# Reshaping a minibinder against a bacterial Pleckstrin homology domain

Target, a Pleckstrin homology domain-containing protein from Bacillales (possibly one domain of it): MAFWKKADNRKKHQDQVRQYLVEDEQLFHTYGLMIDFVALTDQRVIFVEKSWVSKRSEVVSIPYSKIEEIALLKDRRMSISNPVRISTRAKDHQLNLIKGNDSVGFYRQLSRQMMNAGG

Starting binder, 73 residues: EPVYAADDPEVRREFLAVLRRLGLDDPEALRAVRRRFVPLGYRPGDRIVFHLRRRRAGETDADVEARVRRLAQ

Modelled complex:
Amino acid sequence: MAFWKKADNRKKHQDQVRQYLVEDEQLFHTYGLMIDFVALTDQRVIFVEKSWVSKRSEVVSIPYSKIEEIALLKDRRMSISNPVRISTRAKDHQLNLIKGNDSVGFYRQLSRQMMNAGG
Amino acid sequence: EPVYAADDPEVRREFLAVLRRLGLDDPEALRAVRRRFVPLGYRPGDRIVFHLRRRRAGETDADVEARVRRLAQ
Repeated sequence: MAFWKKADNRKKHQDQVRQYLVEDEQLFHTYGLMIDFVALTDQRVIFVEKSWVSKRSEVVSIPYSKIEEIALLKDRRMSISNPVRISTRAKDHQLNLIKGNDSVGFYRQLSRQMMNAGG
Repeated sequence: EPVYAADDPEVRREFLAVLRRLGLDDPEALRAVRRRFVPLGYRPGDRIVFHLRRRRAGETDADVEARVRRLAQ
């Protein structure tokens, strides 16, 4: 079958997100989504959402302390990507990591940051 | 130690594997995290779902266990 390209820590995504970071903020990892990416820093999760109605892209930034719940949806089939859902008090976000990502690693790192953040 | 997973051997195995990857397979570490968080697992259909959620004020272990039983049905 066709070989799929590694989707995490692509230079394109890291260069794009660095323009949003504040002084002394550390970028830990980026993970590819269908259209864009999600980034984990030492302070927050950052991703882009497109509004189908407005046709705009919005940069969403969620400090780990504001995350109420994260969910990993694990399919019993071995070849299917595992979505991660991030819930805040305002809304839920589902991130569908494409093939070539370490989806469990994303969930693990997000979990560690959430558990370390004050609440 | 209470296990916040549906009464299903596959779910329990997968849930414990996830806890291990999070460093929560040590009972003391799990107890510390459970003061502020609720790690739980259940199966709605063909998919196993693992949650990590902040514990609500006043929510007891019995409340969480009852919720897991409801989610498992």

The site combines a target strand, Glu68 to Asp75, the loop that follows it, and a helical surface running from Val104 past Met115. The binder's second strand pairs with the target strand through backbone hydrogen bonds, while its first two helices and first strand meet the helical surface. Every structure and effect reported here comes from computer prediction, with nothing measured.

Each trial makes two substitutions in the running best, initially the starting binder, and is compared with it.

## The strand pairing and its neighbors

Trial 1 introduces p.Leu22Val and p.Leu52Lys. Predicted binding is far worse than that of the running best, and the model finds no reliable placement for the variant. Binder Leu22 ordinarily rests against target Arg108, and Leu52 nestles among target Ile70, Ser111, Met114 and Met115. Lysine would bring a charge into that largely nonpolar pocket, a plausible cause, though the shorter valine may contribute.

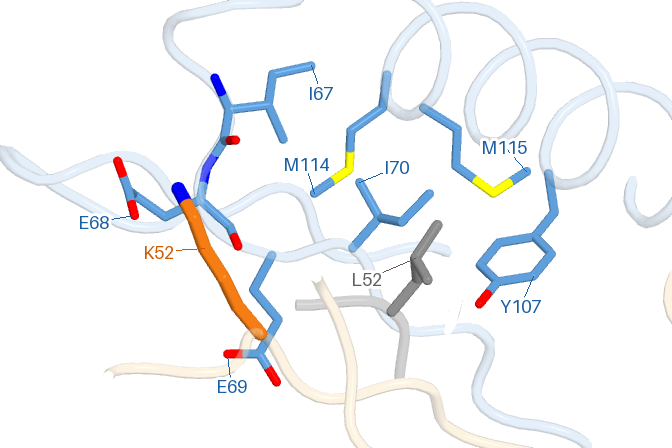
The p.Leu52Lys substitution, overlaid on the earlier pose near target Ile70, Met114 and Met115, with the old side chain gray, the new one orange and target residues blue. These views use one predicted model apiece and draw its polar contacts as dashes; the text counts only contacts that most of the models share.

Trial 2 builds the p.Leu52Lys and p.Arg54Lys variant. It is predicted to be much the weaker binder, again with an uncertain position. Binder Arg54 normally hydrogen-bonds to the backbone of target Tyr64 and Ile67 and lies against Glu68. Lysine keeps the charge but lacks arginine's broad, forked hydrogen-bonding tip. Its cost cannot be separated from that of changing Leu52.

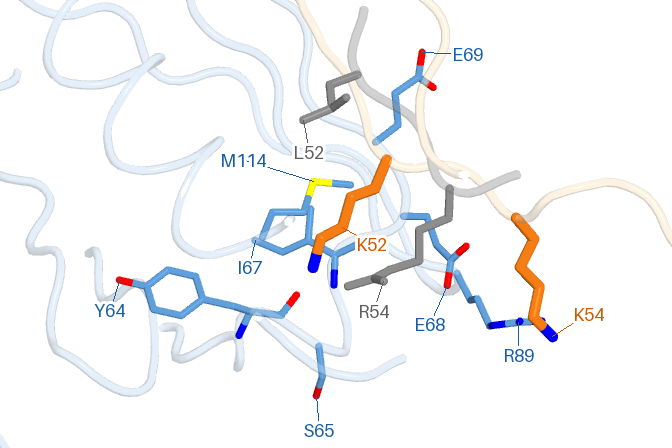
The p.Leu52Lys and p.Arg54Lys substitutions, overlaid on the earlier pose near target Tyr64, Ile67, Glu68 and Met114.

In trial 3, p.Glu10Thr and p.Arg54Asp make the binder bind far worse in the prediction, with no dependable docking. Threonine cannot reproduce the salt bridge from binder Glu10 to target Arg76. Aspartate cannot donate Arg54's hydrogen bonds and would set a negative charge beside target Glu68. Either change could be responsible.

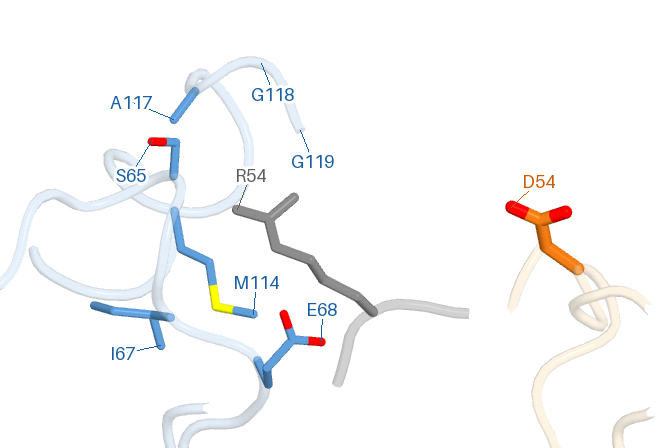
The p.Arg54Asp substitution, overlaid on the earlier pose near target Ser65, Ile67 and Glu68.

Trial 4 brings p.Leu24Tyr and p.Arg53His. The modelled complex is likely far looser than with the running best, and its arrangement is unresolved. In the starting design, binder Leu24 only grazes target Met115, and Arg53 leans on target Glu69. These modest contacts do not explain so large a loss.

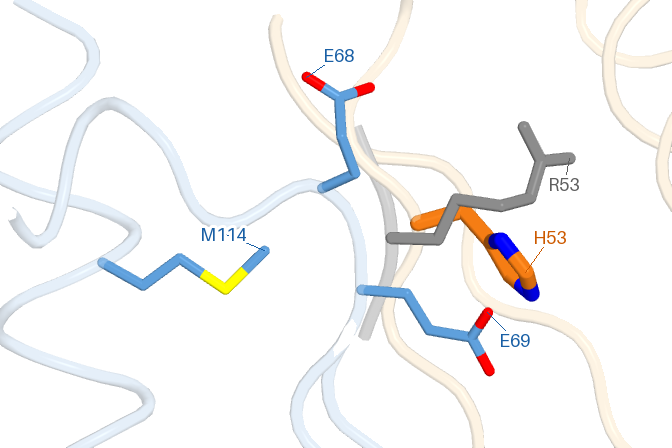
The p.Arg53His substitution beside target Glu68 and Glu69.

In trial 5, p.Leu24Arg with p.Leu52Ala reads as a large predicted loss, leaving no trustworthy view of the contacts. Alanine would leave much of the pocket between target Ile70, Met114 and Met115 empty, suggesting that binder position 52 needs bulk as well as nonpolar character. Arginine at 24, near target Met115, may also hurt. The starting binder remains the running best.

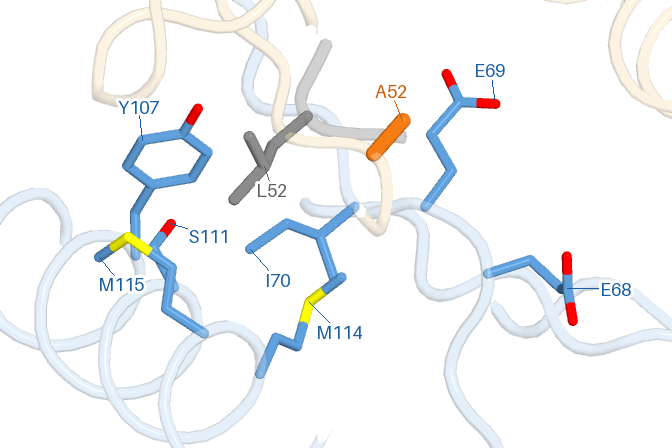
The p.Leu52Ala substitution among target Ile70, Ser111, Met114 and Met115.

## The first helix and the strand edge

Under p.Val3Leu and p.Arg21Glu in trial 6, predicted affinity moves upward. Binder position 3 has no lasting target contact in either form. Arg21 lies against target Val104 and hydrogen-bonds with Arg108 through backbone, putting two positive residues close together. Glu21 instead forms a salt bridge with Arg108 and a backbone hydrogen bond with target Arg112. Elsewhere, binder Arg47 gains a salt bridge to target Asp75. Relief of charge repulsion is a likely explanation, though not isolated. Both substitutions are carried forward.

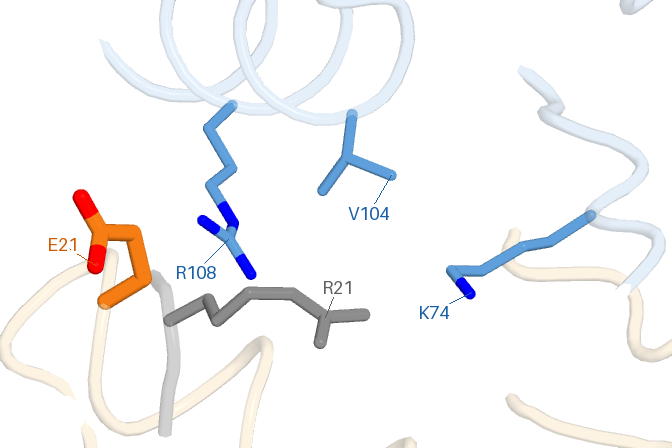
The p.Arg21Glu substitution near target Val104 and Arg108.

Trial 7 makes p.Arg47Tyr and p.Ile48Glu, and predicted binding is worse than that of the running best. Binder Arg47 touches target Leu73, Lys74 and Asp75, whereas tyrosine touches only Asp75 and loses the salt bridge. Glu48 keeps the backbone pairing with target Lys74 and adds a salt bridge to Arg76. Other contacts appear too, but binder Glu21 loses its bond to target Arg112 and Phe50 leaves target Lys74. The new contacts apparently fail to offset the lost ones.

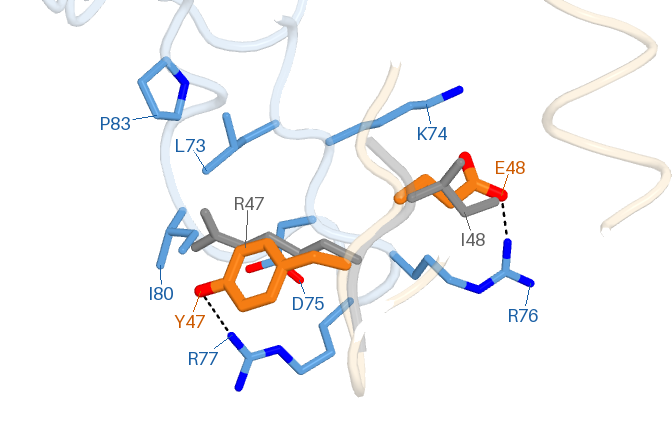
The p.Arg47Tyr and p.Ile48Glu substitutions along target Leu73, Lys74, Asp75 and Arg76.

The trial 8 variant carries p.Val49Ala and p.Phe50Ala. It is predicted to be by far the weaker binder and cannot be positioned with confidence. Binder Val49 normally covers target Leu73, while Phe50 pairs with the Leu72 backbone and lays its ring against Lys74 and Tyr107. Two alanines probably remove too much packing, and they also favor strand structure less.

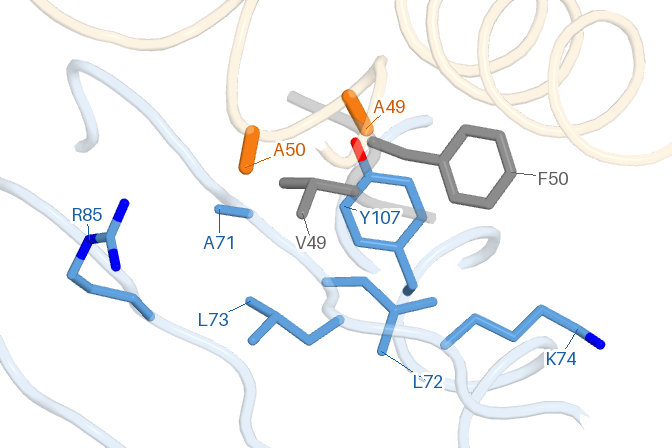
The p.Val49Ala and p.Phe50Ala substitutions, overlaid on the earlier pose near target Leu72, Leu73, Lys74 and Tyr107.

In trial 9, p.Phe37Tyr and p.Arg47Asp make predicted binding far worse, and the binder's placement becomes uncertain. Binder Phe37 sits on target Met114 and Met115, where an added hydroxyl may be unwelcome. Aspartate at 47 would turn an attraction to target Asp75 into repulsion. Both explanations are plausible.

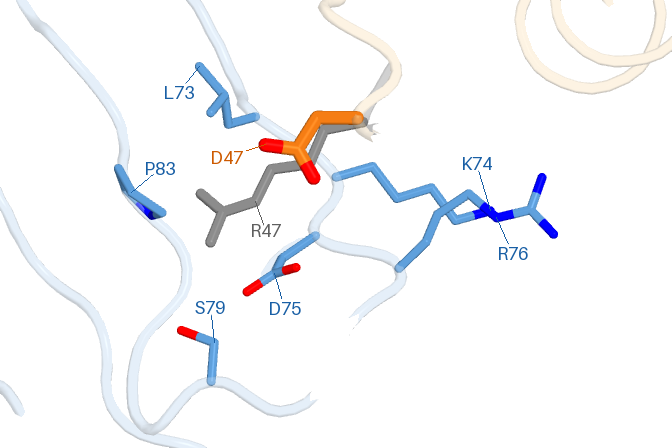
The p.Arg47Asp substitution near target Leu73, Lys74 and Asp75.

With p.Glu21Met and p.Ile48Ala in trial 10, the modelled complex is likely about as tight as with the running best. Met21 trades the polar bonds to target Arg108 and Arg112 for packing against Val104, Tyr107 and Arg108, while binder Leu24 slips off target Met115. Ala48 retains the backbone bond to target Lys74. Position 21 therefore seems not to require a negative charge. Neither substitution is kept.

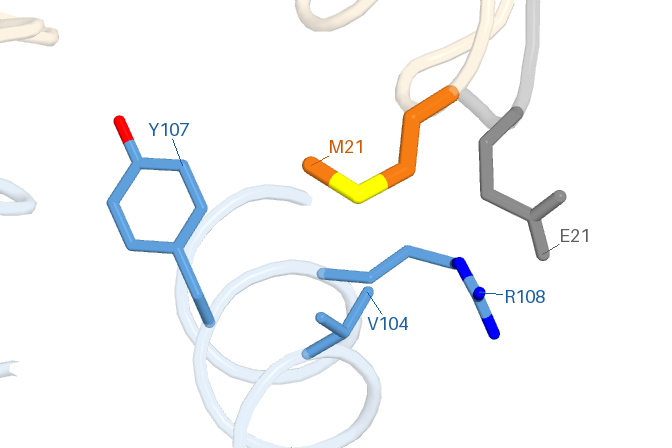
The p.Glu21Met substitution near target Val104, Tyr107 and Arg108.

In trial 11, p.Val18Ile with p.Gly41Ala reads as a predicted gain. Binder Val18 just brushes target Tyr107, but isoleucine, one carbon larger, fits against both Val104 and Tyr107. Filling this nonpolar patch is the visible explanation. Position 41 makes no persistent target contact before or after, though alanine could help the binder's own fold. Both join the running best.

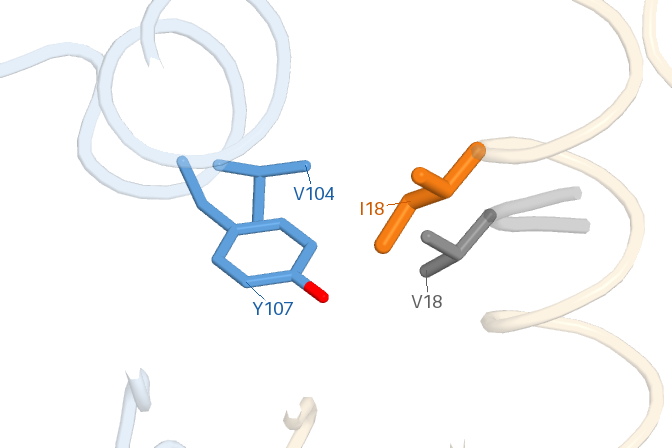
The p.Val18Ile substitution beside target Val104 and Tyr107.

## Side chains along the second strand

Under p.Ile48Leu and p.Arg53Glu in trial 12, predicted affinity hardly moves. Leu48 keeps the backbone bond to target Lys74 and adds contact with Arg76. Glu53 still rests on target Glu69 despite their matching charges, and binder Arg47 loses touch with target Asp75. The effects may be small or may cancel, but arginine at 53 appears dispensable. The running best is unchanged.

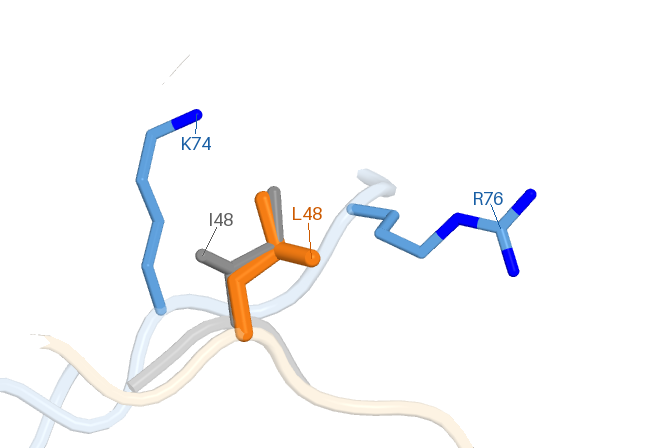
The p.Ile48Leu substitution beside target Lys74 and Arg76.

After p.Leu22Phe and p.Phe50Arg in trial 13, predicted binding is far worse, with no credible bound arrangement. Binder Leu22 by now fits among target Arg108, Arg112 and Met115, where a rigid ring might not. Arginine at 50 would replace the aromatic packing against target Leu72, Lys74 and Tyr107 with a positive charge next to that lysine.

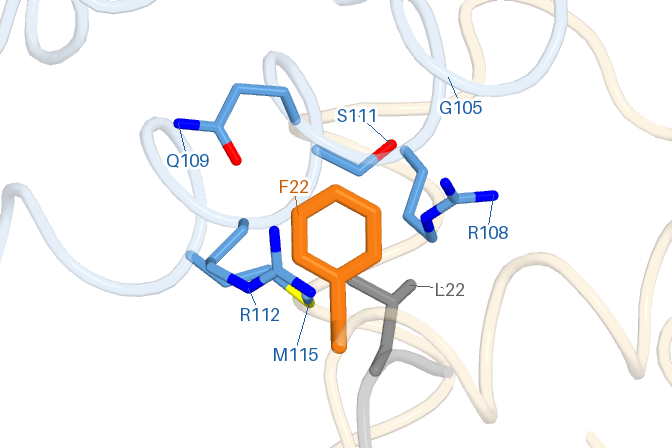
The p.Leu22Phe substitution, overlaid on the earlier pose near target Arg108, Arg112 and Met115.

The trial 14 variant bears p.Leu52Lys and p.Arg53Lys and is predicted to be a much weaker binder. Here the strand pairing slips by two residues: binder positions 48, 50 and 52 now bond to target Leu72, Ile70 and Glu68. Lys52 abandons the pocket and reaches the backbone of target Ser65, while Lys53 has no stable contact. Binder Glu21 also loses target Arg108 and Arg112, and Leu22 loses Met115. This suggests that Leu52 holds the strands in register.

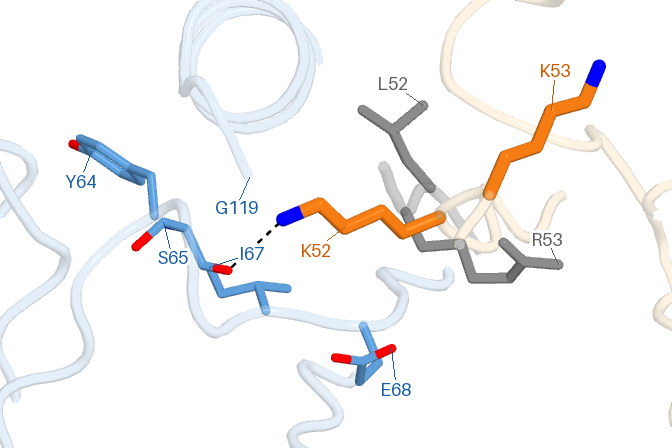
The p.Leu52Lys and p.Arg53Lys substitutions near target Ser65, Ile67 and Glu68, with the old binder overlaid on the new pose.

In trial 15, p.Leu40Gln and p.Phe50Tyr make the binder bind better in the prediction. Tyr50 preserves the backbone bond to target Leu72 and the ring contacts with Lys74 and Tyr107, though it no longer packs against Leu72. Binder position 40 has no regular target contact either way. The contacts do not explain the gain, so neither substitution gets sole credit. Both are carried forward.

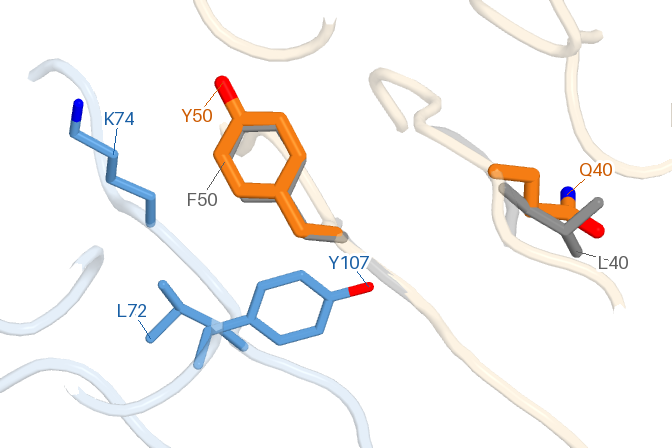
The p.Phe50Tyr and p.Leu40Gln substitutions, with target Leu72, Lys74 and Tyr107.

## The target's helix end and the loop after its strand

With p.Glu21Asn and p.Arg36His in trial 16, the modelled complex is likely far looser. Asn21 keeps the contact with target Arg108 and the backbone bond to Arg112. Binder Arg36 hydrogen-bonds to the backbone of target Met115, whereas histidine merely skims Gly119. Losing that bond is the likelier cause, and gains elsewhere, including a salt bridge from binder Arg53 to target Glu69, do not compensate.

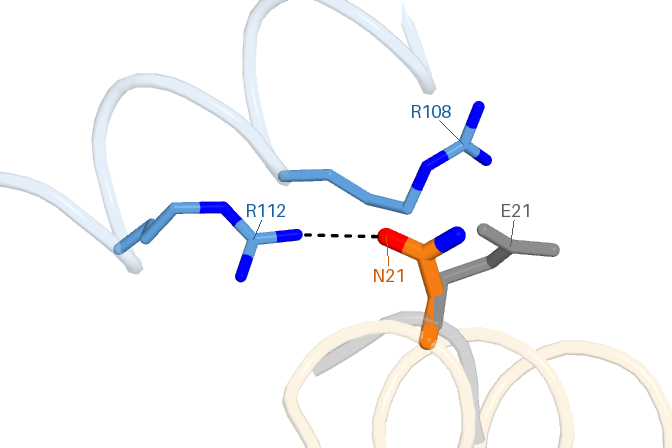
The p.Glu21Asn substitution beside target Arg108 and Arg112.

In trial 17, p.Arg36Asn with p.Phe37Leu reads as a large predicted loss. Asn36 also misses the backbone of target Met115 and scarcely reaches Gly119. Leu37 still touches target Met114 and Met115, with a smaller side chain. Binder Tyr50 gains a backbone bond with target Tyr107, but Ile18 loses target Val104, and Glu21 loses Arg108 and Arg112. The disturbance seems to spread to the first helix.

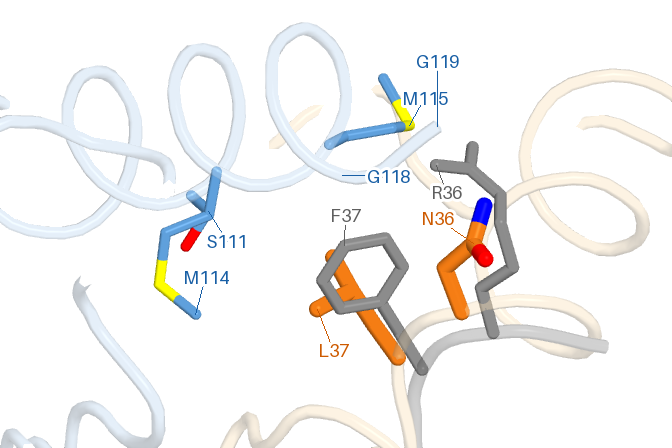
The p.Arg36Asn and p.Phe37Leu substitutions near target Met114, Met115 and Gly119.

Under p.Arg36Leu and p.Phe37Leu in trial 18, predicted affinity moves sharply downward. Leu36 rests on target Gly118 but has no side-chain hydrogen bond to offer, and Leu37 again meets both methionines. Binder Ile18 and Glu21 again lose contacts, and the backbone bond with target Tyr107 passes from binder His51 to Tyr50. Every replacement of Arg36 loses its bond to target Met115, which points to arginine's reach and hydrogen bonding, although none is tested alone.

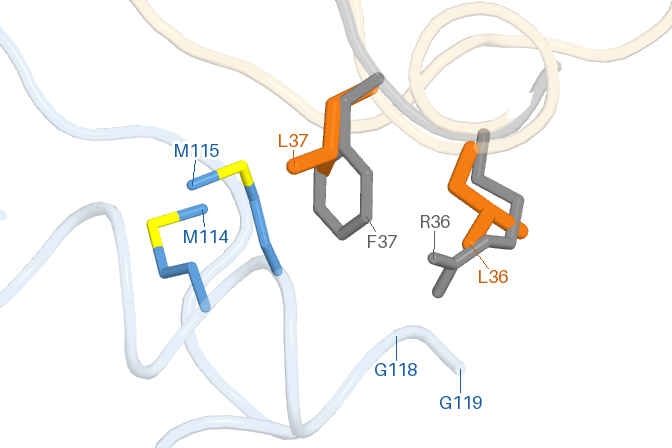
The p.Arg36Leu and p.Phe37Leu substitutions near target Met114, Met115 and Gly118.

After p.Arg43Asp and p.Ile48Val in trial 19, predicted binding is worse than that of the running best. Binder Arg43 lies near the like-charged target Arg76, and aspartate converts that into a salt bridge. Val48 keeps the backbone bond to target Lys74 and adds contact with Arg76. These seemingly favorable changes leave the decline unexplained, and neither is kept.

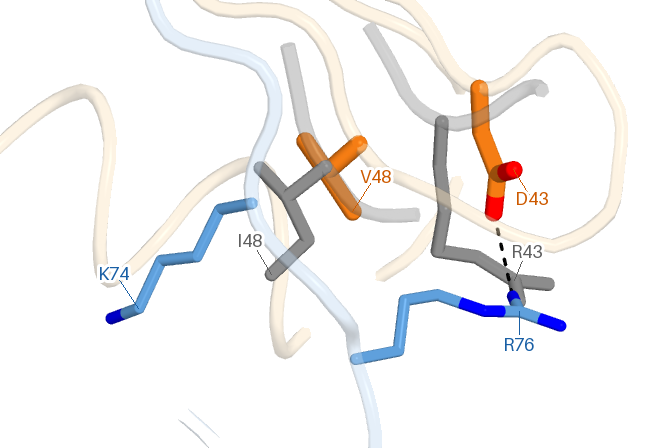
The p.Arg43Asp and p.Ile48Val substitutions beside target Lys74 and Arg76.

## The whole interface

The best design is the trial 15 variant, which carries p.Val3Leu, p.Val18Ile, p.Arg21Glu, p.Leu40Gln, p.Gly41Ala and p.Phe50Tyr. It is predicted to bind far better than the starting binder, with a confidently modelled interface.

Final binder: EPLYAADDPEVRREFLAILRELGLDDPEALRAVRRRFVPQAYRPGDRIVYHLRRRRAGETDADVEARVRRLAQ

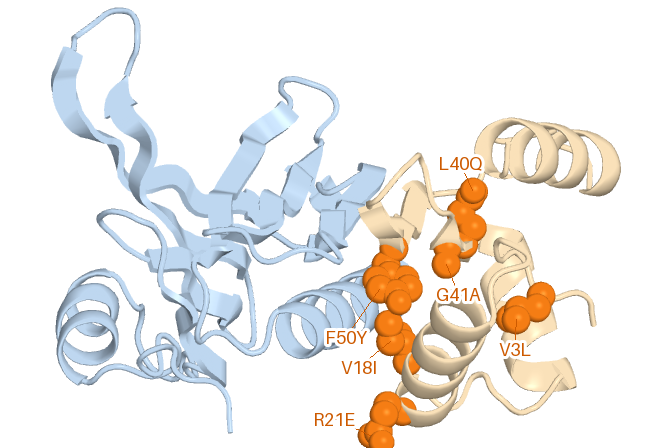
The whole final complex, with the target pale blue, the binder pale orange and side chains that differ from the start as orange spheres.

Because substitutions come in pairs, each position's preference is an inference. The predictions favor a binder strand whose positions 48, 50, 52 and 54 pair with target Lys74, Leu72, Ile70 and Glu68. Along it, they favor leucine at 52 in the methionine-lined pocket, an aromatic ring at 50, and arginine at both 47 and 54. Positions 48 and 53 accept some variation.

Against the target's helical surface, the predictions favor isoleucine at binder position 18 and glutamate or methionine rather than arginine at 21. They also favor keeping Leu22, Leu24 and Phe37 around target Met115, with Arg36 bonding to its backbone.

They disfavor placing a charge or an alanine at binder position 50 or 52, and replacing the arginines that reach the target backbone. They also give no support to adding acidic residues for target Arg76: both variants that gain such a salt bridge are predicted to bind worse.